A phenylalanine in a loop of the target, a ricin B lectin domain-containing protein from Cerrena zonata, sits where the framework, CDR1 and CDR2 of a nanobody binder come together.

Target sequence: MIGKLILQVALITASAYTAVARPTLPVPISGTYRILNIGSGLFLDDLESEQTMGAPVVVRALNRPLTLNQEWNLVVFNGQFSTLQSVSSFINTDGATGVILNPSGAAALSLTSAPSGIFICALSSAVGCLTSPLTSAAPVTFAPLAGGLDQTWSFELVG

Starting nanobody: QVKLQESGGGLVQPGGSLRLSCASSVPLFSLNTLGWYRQAPGKQRELVAGILPSGRLIYADSVKGRFTISRDDAKNTVFLQMNSLTTEDTAVYYCNANGPVGLRLVGYWGQGTQVTVSS

Computed backbone of the complex, before any changes:
């Protein structure tokens, strides 16, 4: 009993020490965020604050000055699923085949810890996880979870 | 299920004011984001003003300083005060909110109220 507790404490401290960015941080709570892809260095973006059904969500470099189309309202429901909504348009993300804007509703998402950030996956495992391209203004997609940095996201609180 | 009903639209001269109301059939705290959109003839619908769950207010650049969004939780009502109206503000105005249904977030829309700014 005591030996297991000491070992668990040592593992916890070793993990915290080796993780400068704290890769096992808790999944984010409801709030407003800028959402950075660790692999691409690009931010989730509602290109031109588009409100058309089916318009793709993209990634782009952080705008200077800062803009609302790179801010996202995360809503966590009962700890079981989450949704993302563009702050600039109040349109939610949706997608069984791609990440799109949908004014009528939102796809349920599952946020889970990754080694250096958060995986953003559709609630249905068959759809996959949000995956960044490397090219600015290119659409994000859902792809099978492979655990790479292109599927690893950082949620930077706006306020 | 959740019903949103707009009122307060009408005909107004340039420089005039109108106050739109959106009555909700459920308490506003059970909804997530609350917003006003508008759609002018031949244009795409656009967000005019919104309230985030944090209470932060969002305005389209074209209406900042002229329009004010507010809520009255006791009356389950969202308001849009529109001042210094121009012909460019002519549109159908829609109330919108989102709320959970099962494992989905569902968007609810009112039927719309016409605002016409004309001399």
């Amino acid at each position: 009993m005591i030996g297991k507790l000491i070992l668990q404490v040592a593992l916890i401290t070793a993990s915290a020490y080796t993780a400068v960015a704290r890769p096992t941080l808790p999944v984010p709570i409801s709030g407003t965020y800028r959402i950075l892809n660790i692999g691409s260095g690009l931010f989730l973006d509602d290109l031109e604050s588009e409100q058309t059904m089916g318009a793709p969500v993209v990634v782009r470099a952080l705008n200077r000055p800062l803009t609302l189309n790179q801010e996202w309202n995360l809503v966590v429901f009962n700890g079981q699923f989450s949704t993302l909504q563009s702050v600039s348009s109040f349109i939610n993300t949706d997608g069984a085949t791609g990440v799109i804007l949908n004014p009528s509703g939102a796809a349920a998402l599952s946020l889970t810890s990754a080694p250096s950030g958060i995986f953003i996956c559709a609630l249905s495992s068959a759809v996959g996880c949000l995956t960044s391209p490397l090219t600015s203004a290119a659409p994000v997609t859902f792809a099978p979870l492979a655990g790479g940095l292109d599927q690893t996201w950082s949620f930077e609180l706006v306020g | 299920q959740v019903k949103l009903q707009e009122s307060g639209g009408g005909l107004v001269q340039p420089g005039g004011s109108l106050r739109l109301s959106c009555a909700s059939s459920v308490p506003l705290f059970s909804l997530n984001t609350l917003g006003w959109y508008r759609q002018a003839p031949g244009k795409q619908r656009e967000l005019v003003a919104g309230i985030l769950p944090s209470g932060r207010l969002i305005y389209a650049d074209s209406v900042k300083g002229r329009f004010t969004i507010s809520r009255d939780d006791a009356k389950n009502t969202v308001f849009l005060q529109m001042n210094s109206l121009t012909t460019e503000d002519t549109a159908v105005y829609y109330c919108n909110a989102n709320g959970p249904v099962g494992l989905r977030l569902v968007g609810y829309w009112g039927q719309g109220t016409q605002v016409t700014v004309s001399s």

That phenylalanine is F90, with each chain numbered sequentially rather than by an antibody scheme. Binder residues T33, L47 and L52 gather around it, while CDR3 lies over target F77, F81 and T83 and pairs with the backbone of target S104 and A106. Every structure and binding outcome here is computed, and none is measured.

## Step 1: R56Y

R56Y likely makes a far poorer binder than the starting design. In CDR2, R56 forms a salt bridge with target E71. Tyrosine cannot supply the positive charge, a plausible reason why the variant has no reliable docking position. R56 stays.

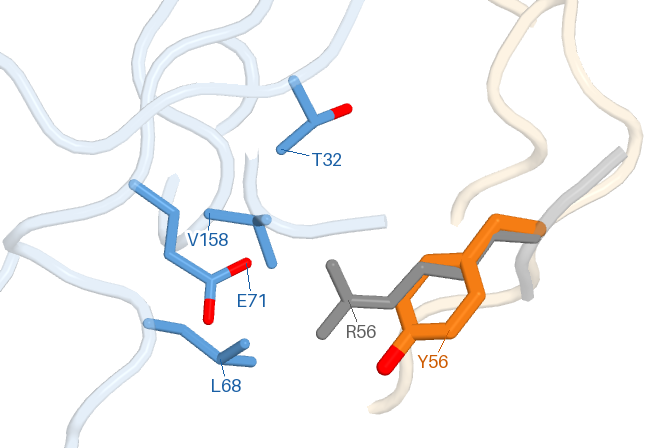
R56Y laid onto the earlier pose, with the old side chain gray, the new one orange, and target T32, L68, E71 and V158 blue. Dashes in these pictures mark polar contacts in a single prediction; the text counts only contacts that most of the models share.

## Step 2: L105M

The L105M variant is predicted to be a much stronger binder than the starting design. In CDR3, leucine rests against target F77 and T83. Methionine keeps these contacts and the backbone hydrogen bond with target A106, and also reaches V75 and N92. Its longer, flexible chain seems to fit this largely nonpolar patch better. L105M is carried forward.

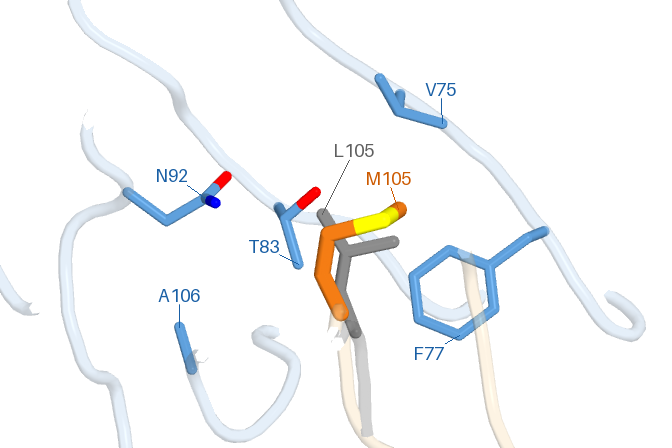
L105M with target V75, F77, T83, N92 and A106.

## Step 3: V101S

Against the target, the V101S variant is expected to perform on par with the best design so far. Neither valine nor serine holds a lasting target contact at this CDR3 position, which may be why the added polarity matters little. V101 is retained.

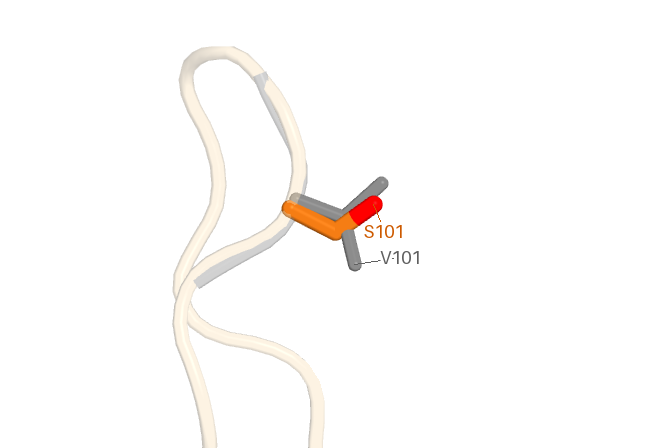
V101S, with no target residue near enough to draw.

## Step 4: L34P

Bearing L34P, the binder is predicted to bind less strongly. This CDR1 position only grazes target F90 with either side chain. Elsewhere, binder P53 gains contact with target N73 and binder M105 loses target N92, shifts that do not clearly explain the decline. The substitution is set aside.

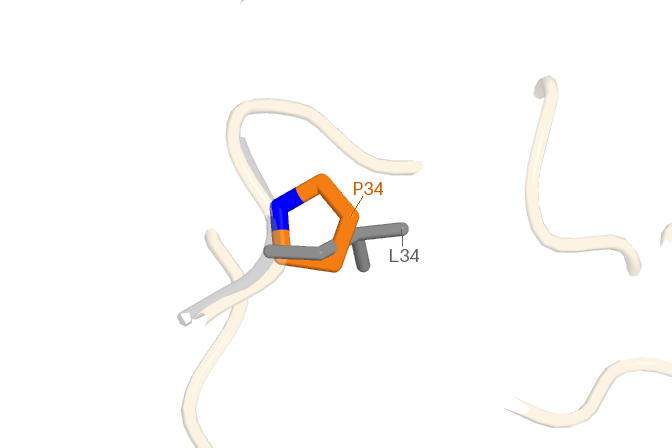
L34P, with no target residue within drawing range.

## Step 5: G50L and L103Y

G50L with L103Y likely gives a far poorer binder than the best design so far. Beforehand, G50 in CDR2 brushes target F90, while L103 in CDR3 lies against target F81 and L123. The variant cannot be placed with confidence. Either larger side chain could crowd the interface, but their effects are not separated, and neither is kept.

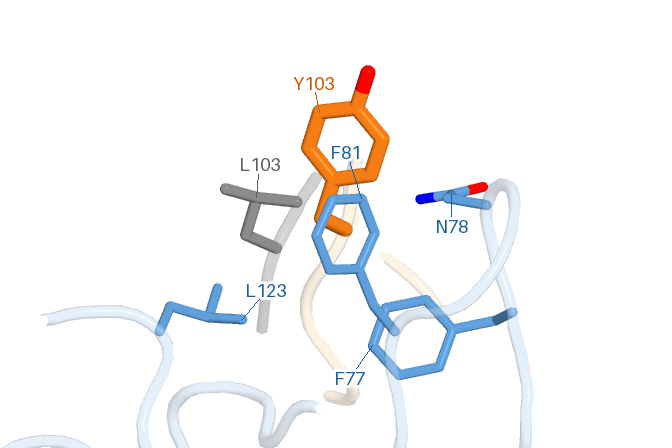
L103Y laid onto the earlier pose, with target F77, N78, F81 and L123.

## Step 6: G99K and G107T

The variant with G99K and G107T, both in CDR3, is modelled as a stronger binder than the best design so far. T107 keeps glycine's backbone pairing with target S104, settles against that residue, and adds hydrogen bonds to target N92 and the G105 backbone. Position 99 has no persistent contact before or after. A small hydroxyl-bearing side chain plausibly suits this polar loop, though neither substitution is tested alone. Both are carried forward.

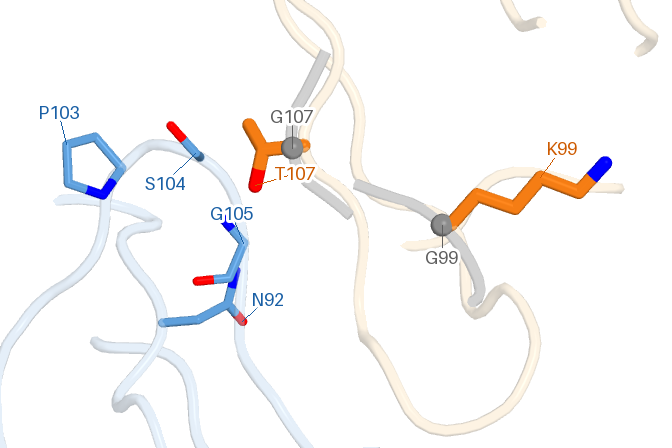
G107T and G99K with target N92, P103, S104 and G105.

## Step 7: L34P

With K99 and T107 now present, the L34P variant is predicted to perform better than the best design so far. Position 34 still only skims target F90, and binder N32 loses its contacts with target N73 and V75, so the contacts do not explain the gain. The contrast with step 4 suggests that the effect of proline's rigid backbone depends on the CDR3 sequence. L34P is carried forward.

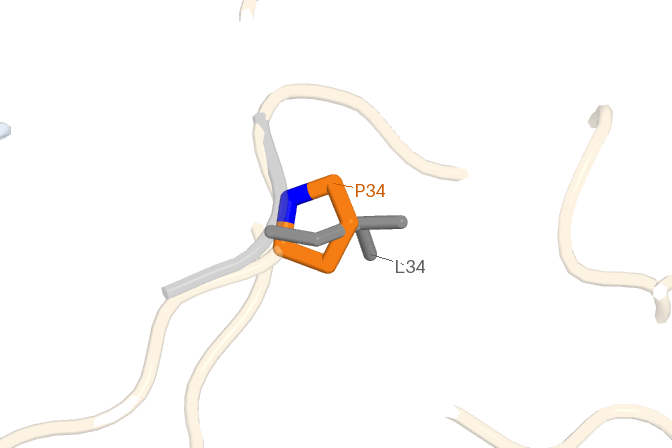
L34P, with no target residue close enough to show.

## Step 8: I58L and M105F

Bearing I58L and M105F, the binder is expected to bind far less strongly. In CDR2, L58 adds target L68 to isoleucine's contacts with V87 and F90. F105 keeps methionine's partners and adds target N92. However, binder L52 loses target N73 and V87, so the local gains may come at the expense of the neighboring fit. Both substitutions are dropped.

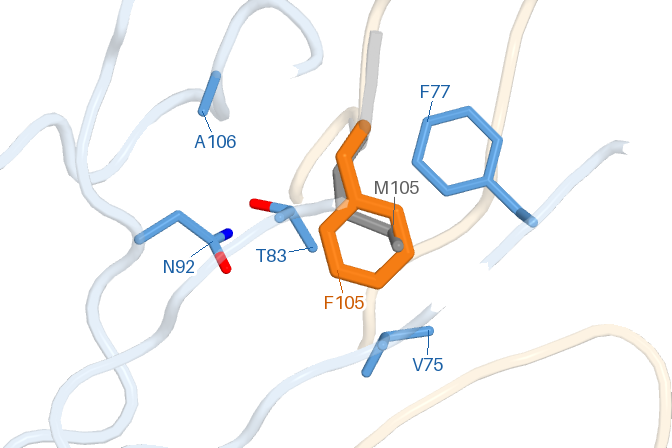
M105F with target V75, F77, T83, N92 and A106.

## Step 9: P100Y and L103W

P100Y with L103W likely yields a poorer binder than the best design so far. In CDR3, P100 contacts target F77, whereas Y100 also reaches V75 and T83 and hydrogen-bonds to them. W103 keeps leucine's partners. Binder M105 loses target F77, hinting that tyrosine competes for the same surface, although either substitution could be responsible. Neither is kept.

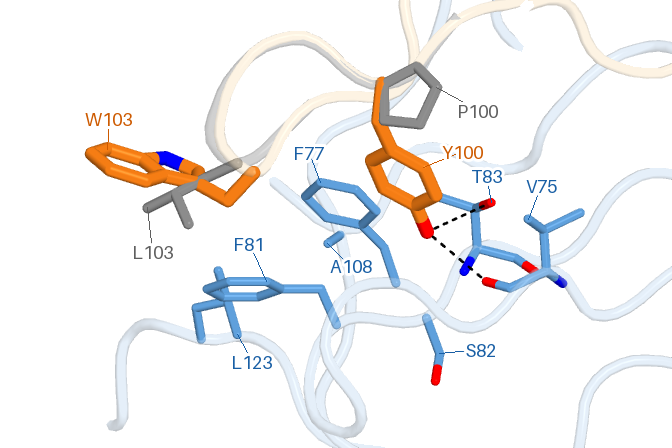
L103W and P100Y with target residues including V75, F77, F81, T83 and L123.

## Step 10: R56I

The R56I variant is predicted to be a much weaker binder than the best design so far. Isoleucine cannot form the salt bridge to target E71, and no dependable pose emerges. An aromatic and an aliphatic replacement now fare alike, which points to arginine's charge and reach. R56 stays.

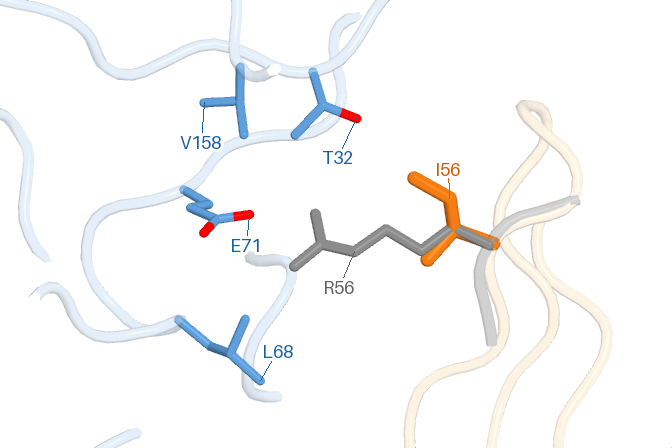
R56I laid onto the earlier pose, with target T32, L68, E71 and V158.

## Step 11: I58L

On its own, I58L is computed to perform far worse than the best design so far. Leucine again touches target L68 as well as V87 and F90, and binder L52 again loses target N73. Moving the side chain's branch point may disturb the fit of CDR2. This substitution could account for step 8, leaving the effect of M105F unresolved. I58 is retained.

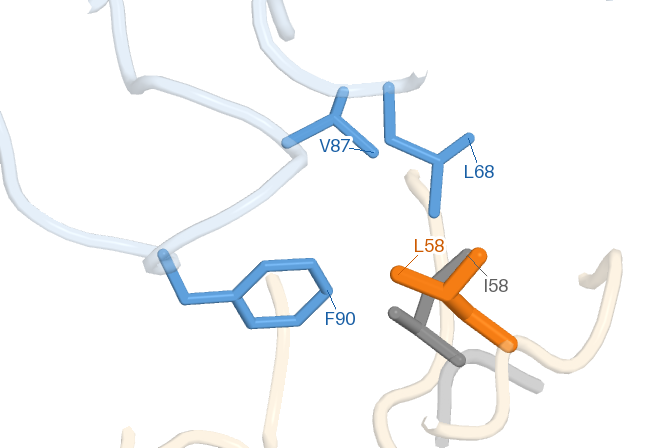
I58L with target L68, V87 and F90.

## Step 12: L52W and R104Y

Carrying L52W and R104Y, the binder is predicted to bind much less strongly. L52 sits among target N73, V87 and F90, and R104 in CDR3 lies along target A106 and A107. The variant's placement is too uncertain to assign contacts. Tryptophan may be too bulky for leucine's space, but the tyrosine could also contribute. Both are discarded.

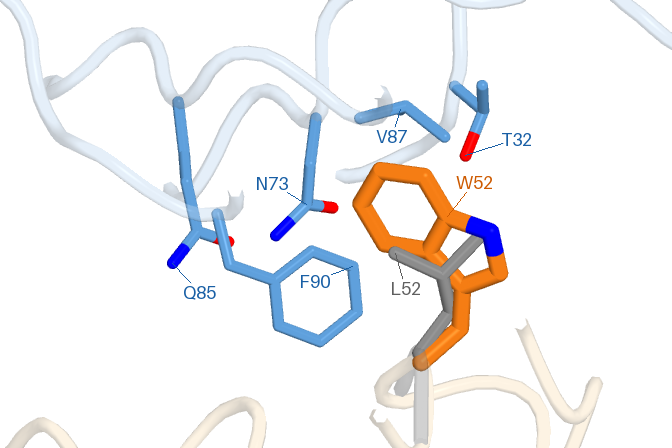
L52W laid onto the earlier pose, with target T32, N73, Q85, V87 and F90.

## Step 13: I51F

I51F likely makes a far poorer binder than the best design so far. In CDR2, I51 has only marginal contact with target F90, and phenylalanine holds none consistently. Binder Y37, L52 and I58 lose target Q51, N73 and F90, respectively, suggesting that the ring unsettles the surrounding binding surface. I51 stays.

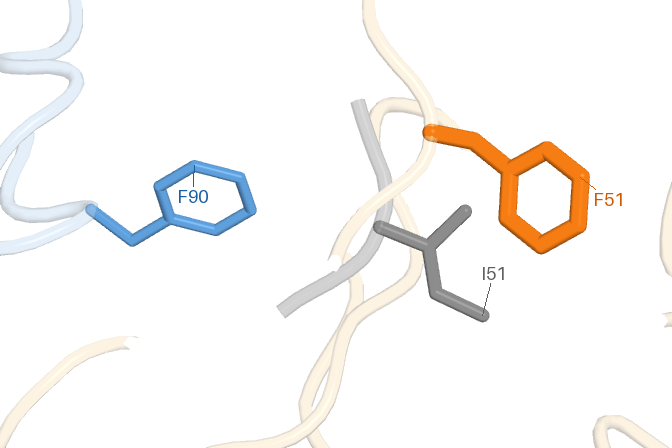
I51F with target F90.

## Step 14: M105L

The M105L variant is expected to be a much weaker binder than the best design so far. Restoring leucine preserves contact with target T83 and the backbone bond to A106, but gives up V75 and F77. As in step 2, methionine's reach across these hydrophobic residues appears important. M105 is kept.

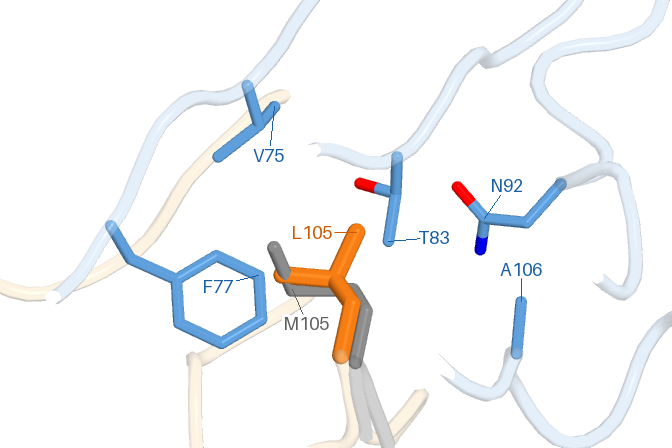
M105L with target V75, F77, T83, N92 and A106.

## Step 15: M105G

Against the target, the M105G variant is predicted to perform far worse than the best design so far. Without a side chain, position 105 loses target V75, F77 and T83, and binder L103 also loses its backbone bond with target A108. The surviving backbone bond to target A106 apparently cannot compensate. M105 stays.

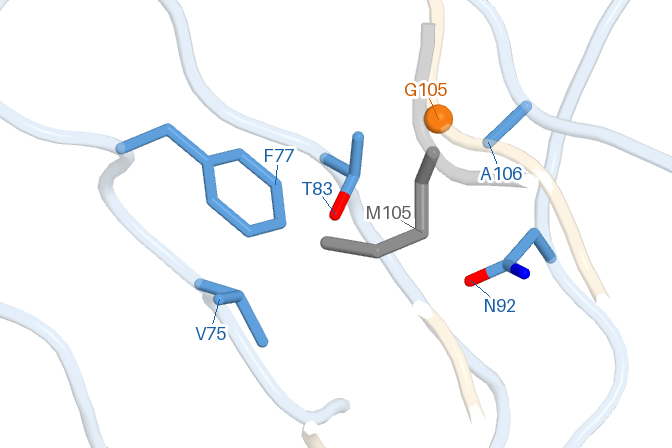
M105G with target V75, F77, T83, N92 and A106.

## Step 16: M105N

Bearing M105N, the binder is modelled as binding far less strongly. Asparagine touches and hydrogen-bonds to target T83 and keeps the backbone pairing, but misses V75 and F77. A short polar amide seems a poor exchange for methionine's nonpolar coverage. The substitution is dropped.

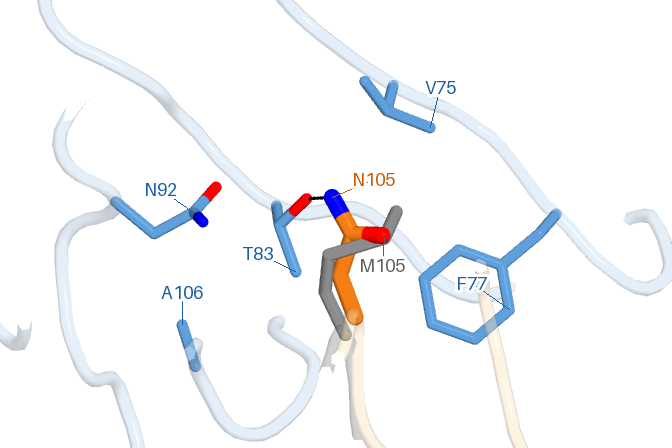
M105N with target V75, F77, T83, N92 and A106.

## Step 17: I51W

I51W likely gives a much poorer binder than the best design so far. Isoleucine's faint contact with target F90 goes, binder Y37 loses its hydrogen bond to the target S89 backbone, and binder T33 no longer rests against target Q85. As with phenylalanine, aromatic bulk here probably acts indirectly by shifting other residues. I51 is retained.

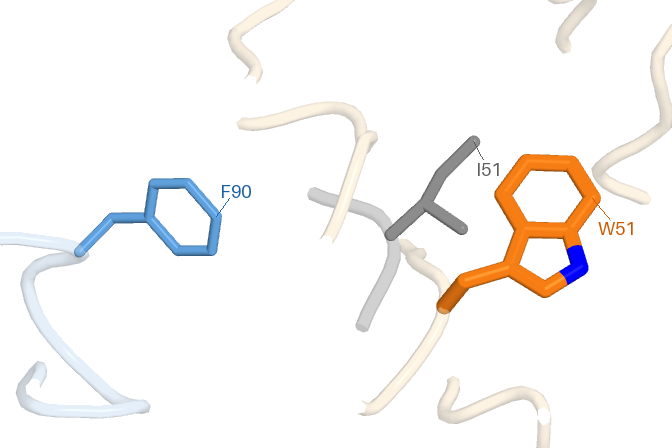
I51W with target F90.

## Step 18: L52D

The L52D variant is predicted to be a weaker binder than the best design so far. Aspartate trades leucine's contacts with target N73, V87 and F90 for a hydrogen bond to target T32. A charged group is costly to strip of water and probably suits this partly hydrophobic spot poorly. L52 stays.

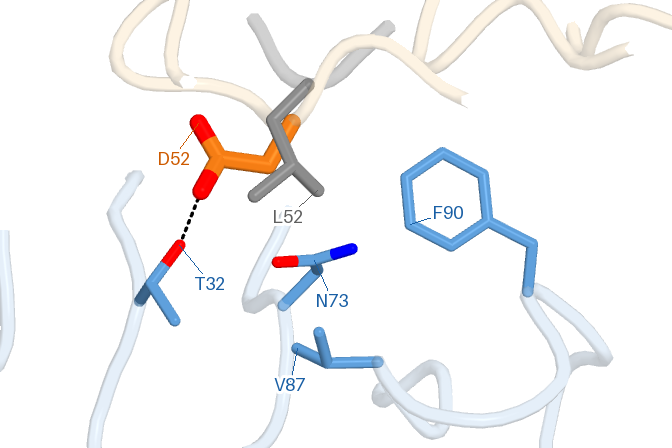
L52D with target T32, N73, V87 and F90.

## The resulting design

The best design overall comes from step 7 and carries L34P, G99K, L105M and G107T. It is predicted to bind far better than the starting nanobody, with a confidently modelled interface.

Final sequence: QVKLQESGGGLVQPGGSLRLSCASSVPLFSLNTPGWYRQAPGKQRELVAGILPSGRLIYADSVKGRFTISRDDAKNTVFLQMNSLTTEDTAVYYCNANKPVGLRMVTYWGQGTQVTVSS

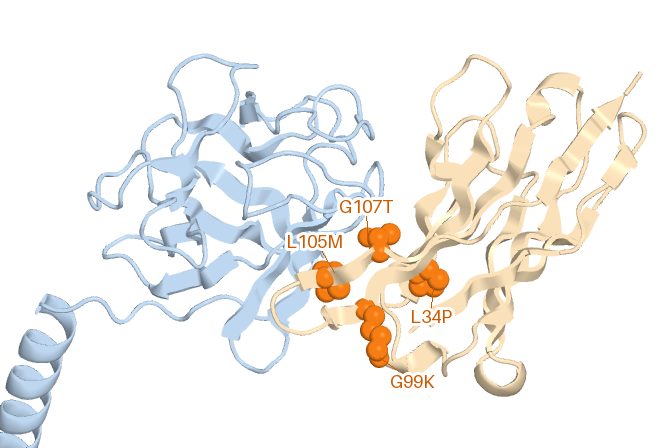
The whole final complex, with the target pale blue, the binder pale orange and the side chains that differ from the start as orange spheres.

Around target V87 and F90, the predictions favor closely fitting aliphatic side chains, namely binder L52 and I58, with R56 nearby to pair with target E71. Binder T33, Y37 and L47 complete this surface, though they are never varied.

Over target V75, F77 and T83, they favor a long, flexible, nonpolar methionine at binder position 105, flanked by P100 and L103. The backbone at binder positions 103, 105 and 107 pairs with target A108, A106 and S104. Threonine at 107 is favored together with K99, and P34 only once that pair is present.

The predictions argue against uncharged replacements for R56, aromatic rings at binder position 51, aspartate at 52, leucine at 58 and shorter side chains at 105. Added bulk at 50, 52, 100 and 103 is also suspect, though tried only in pairs. Across this site, they tend to favor preserving the existing hydrophobic fit over gaining new contacts at its expense.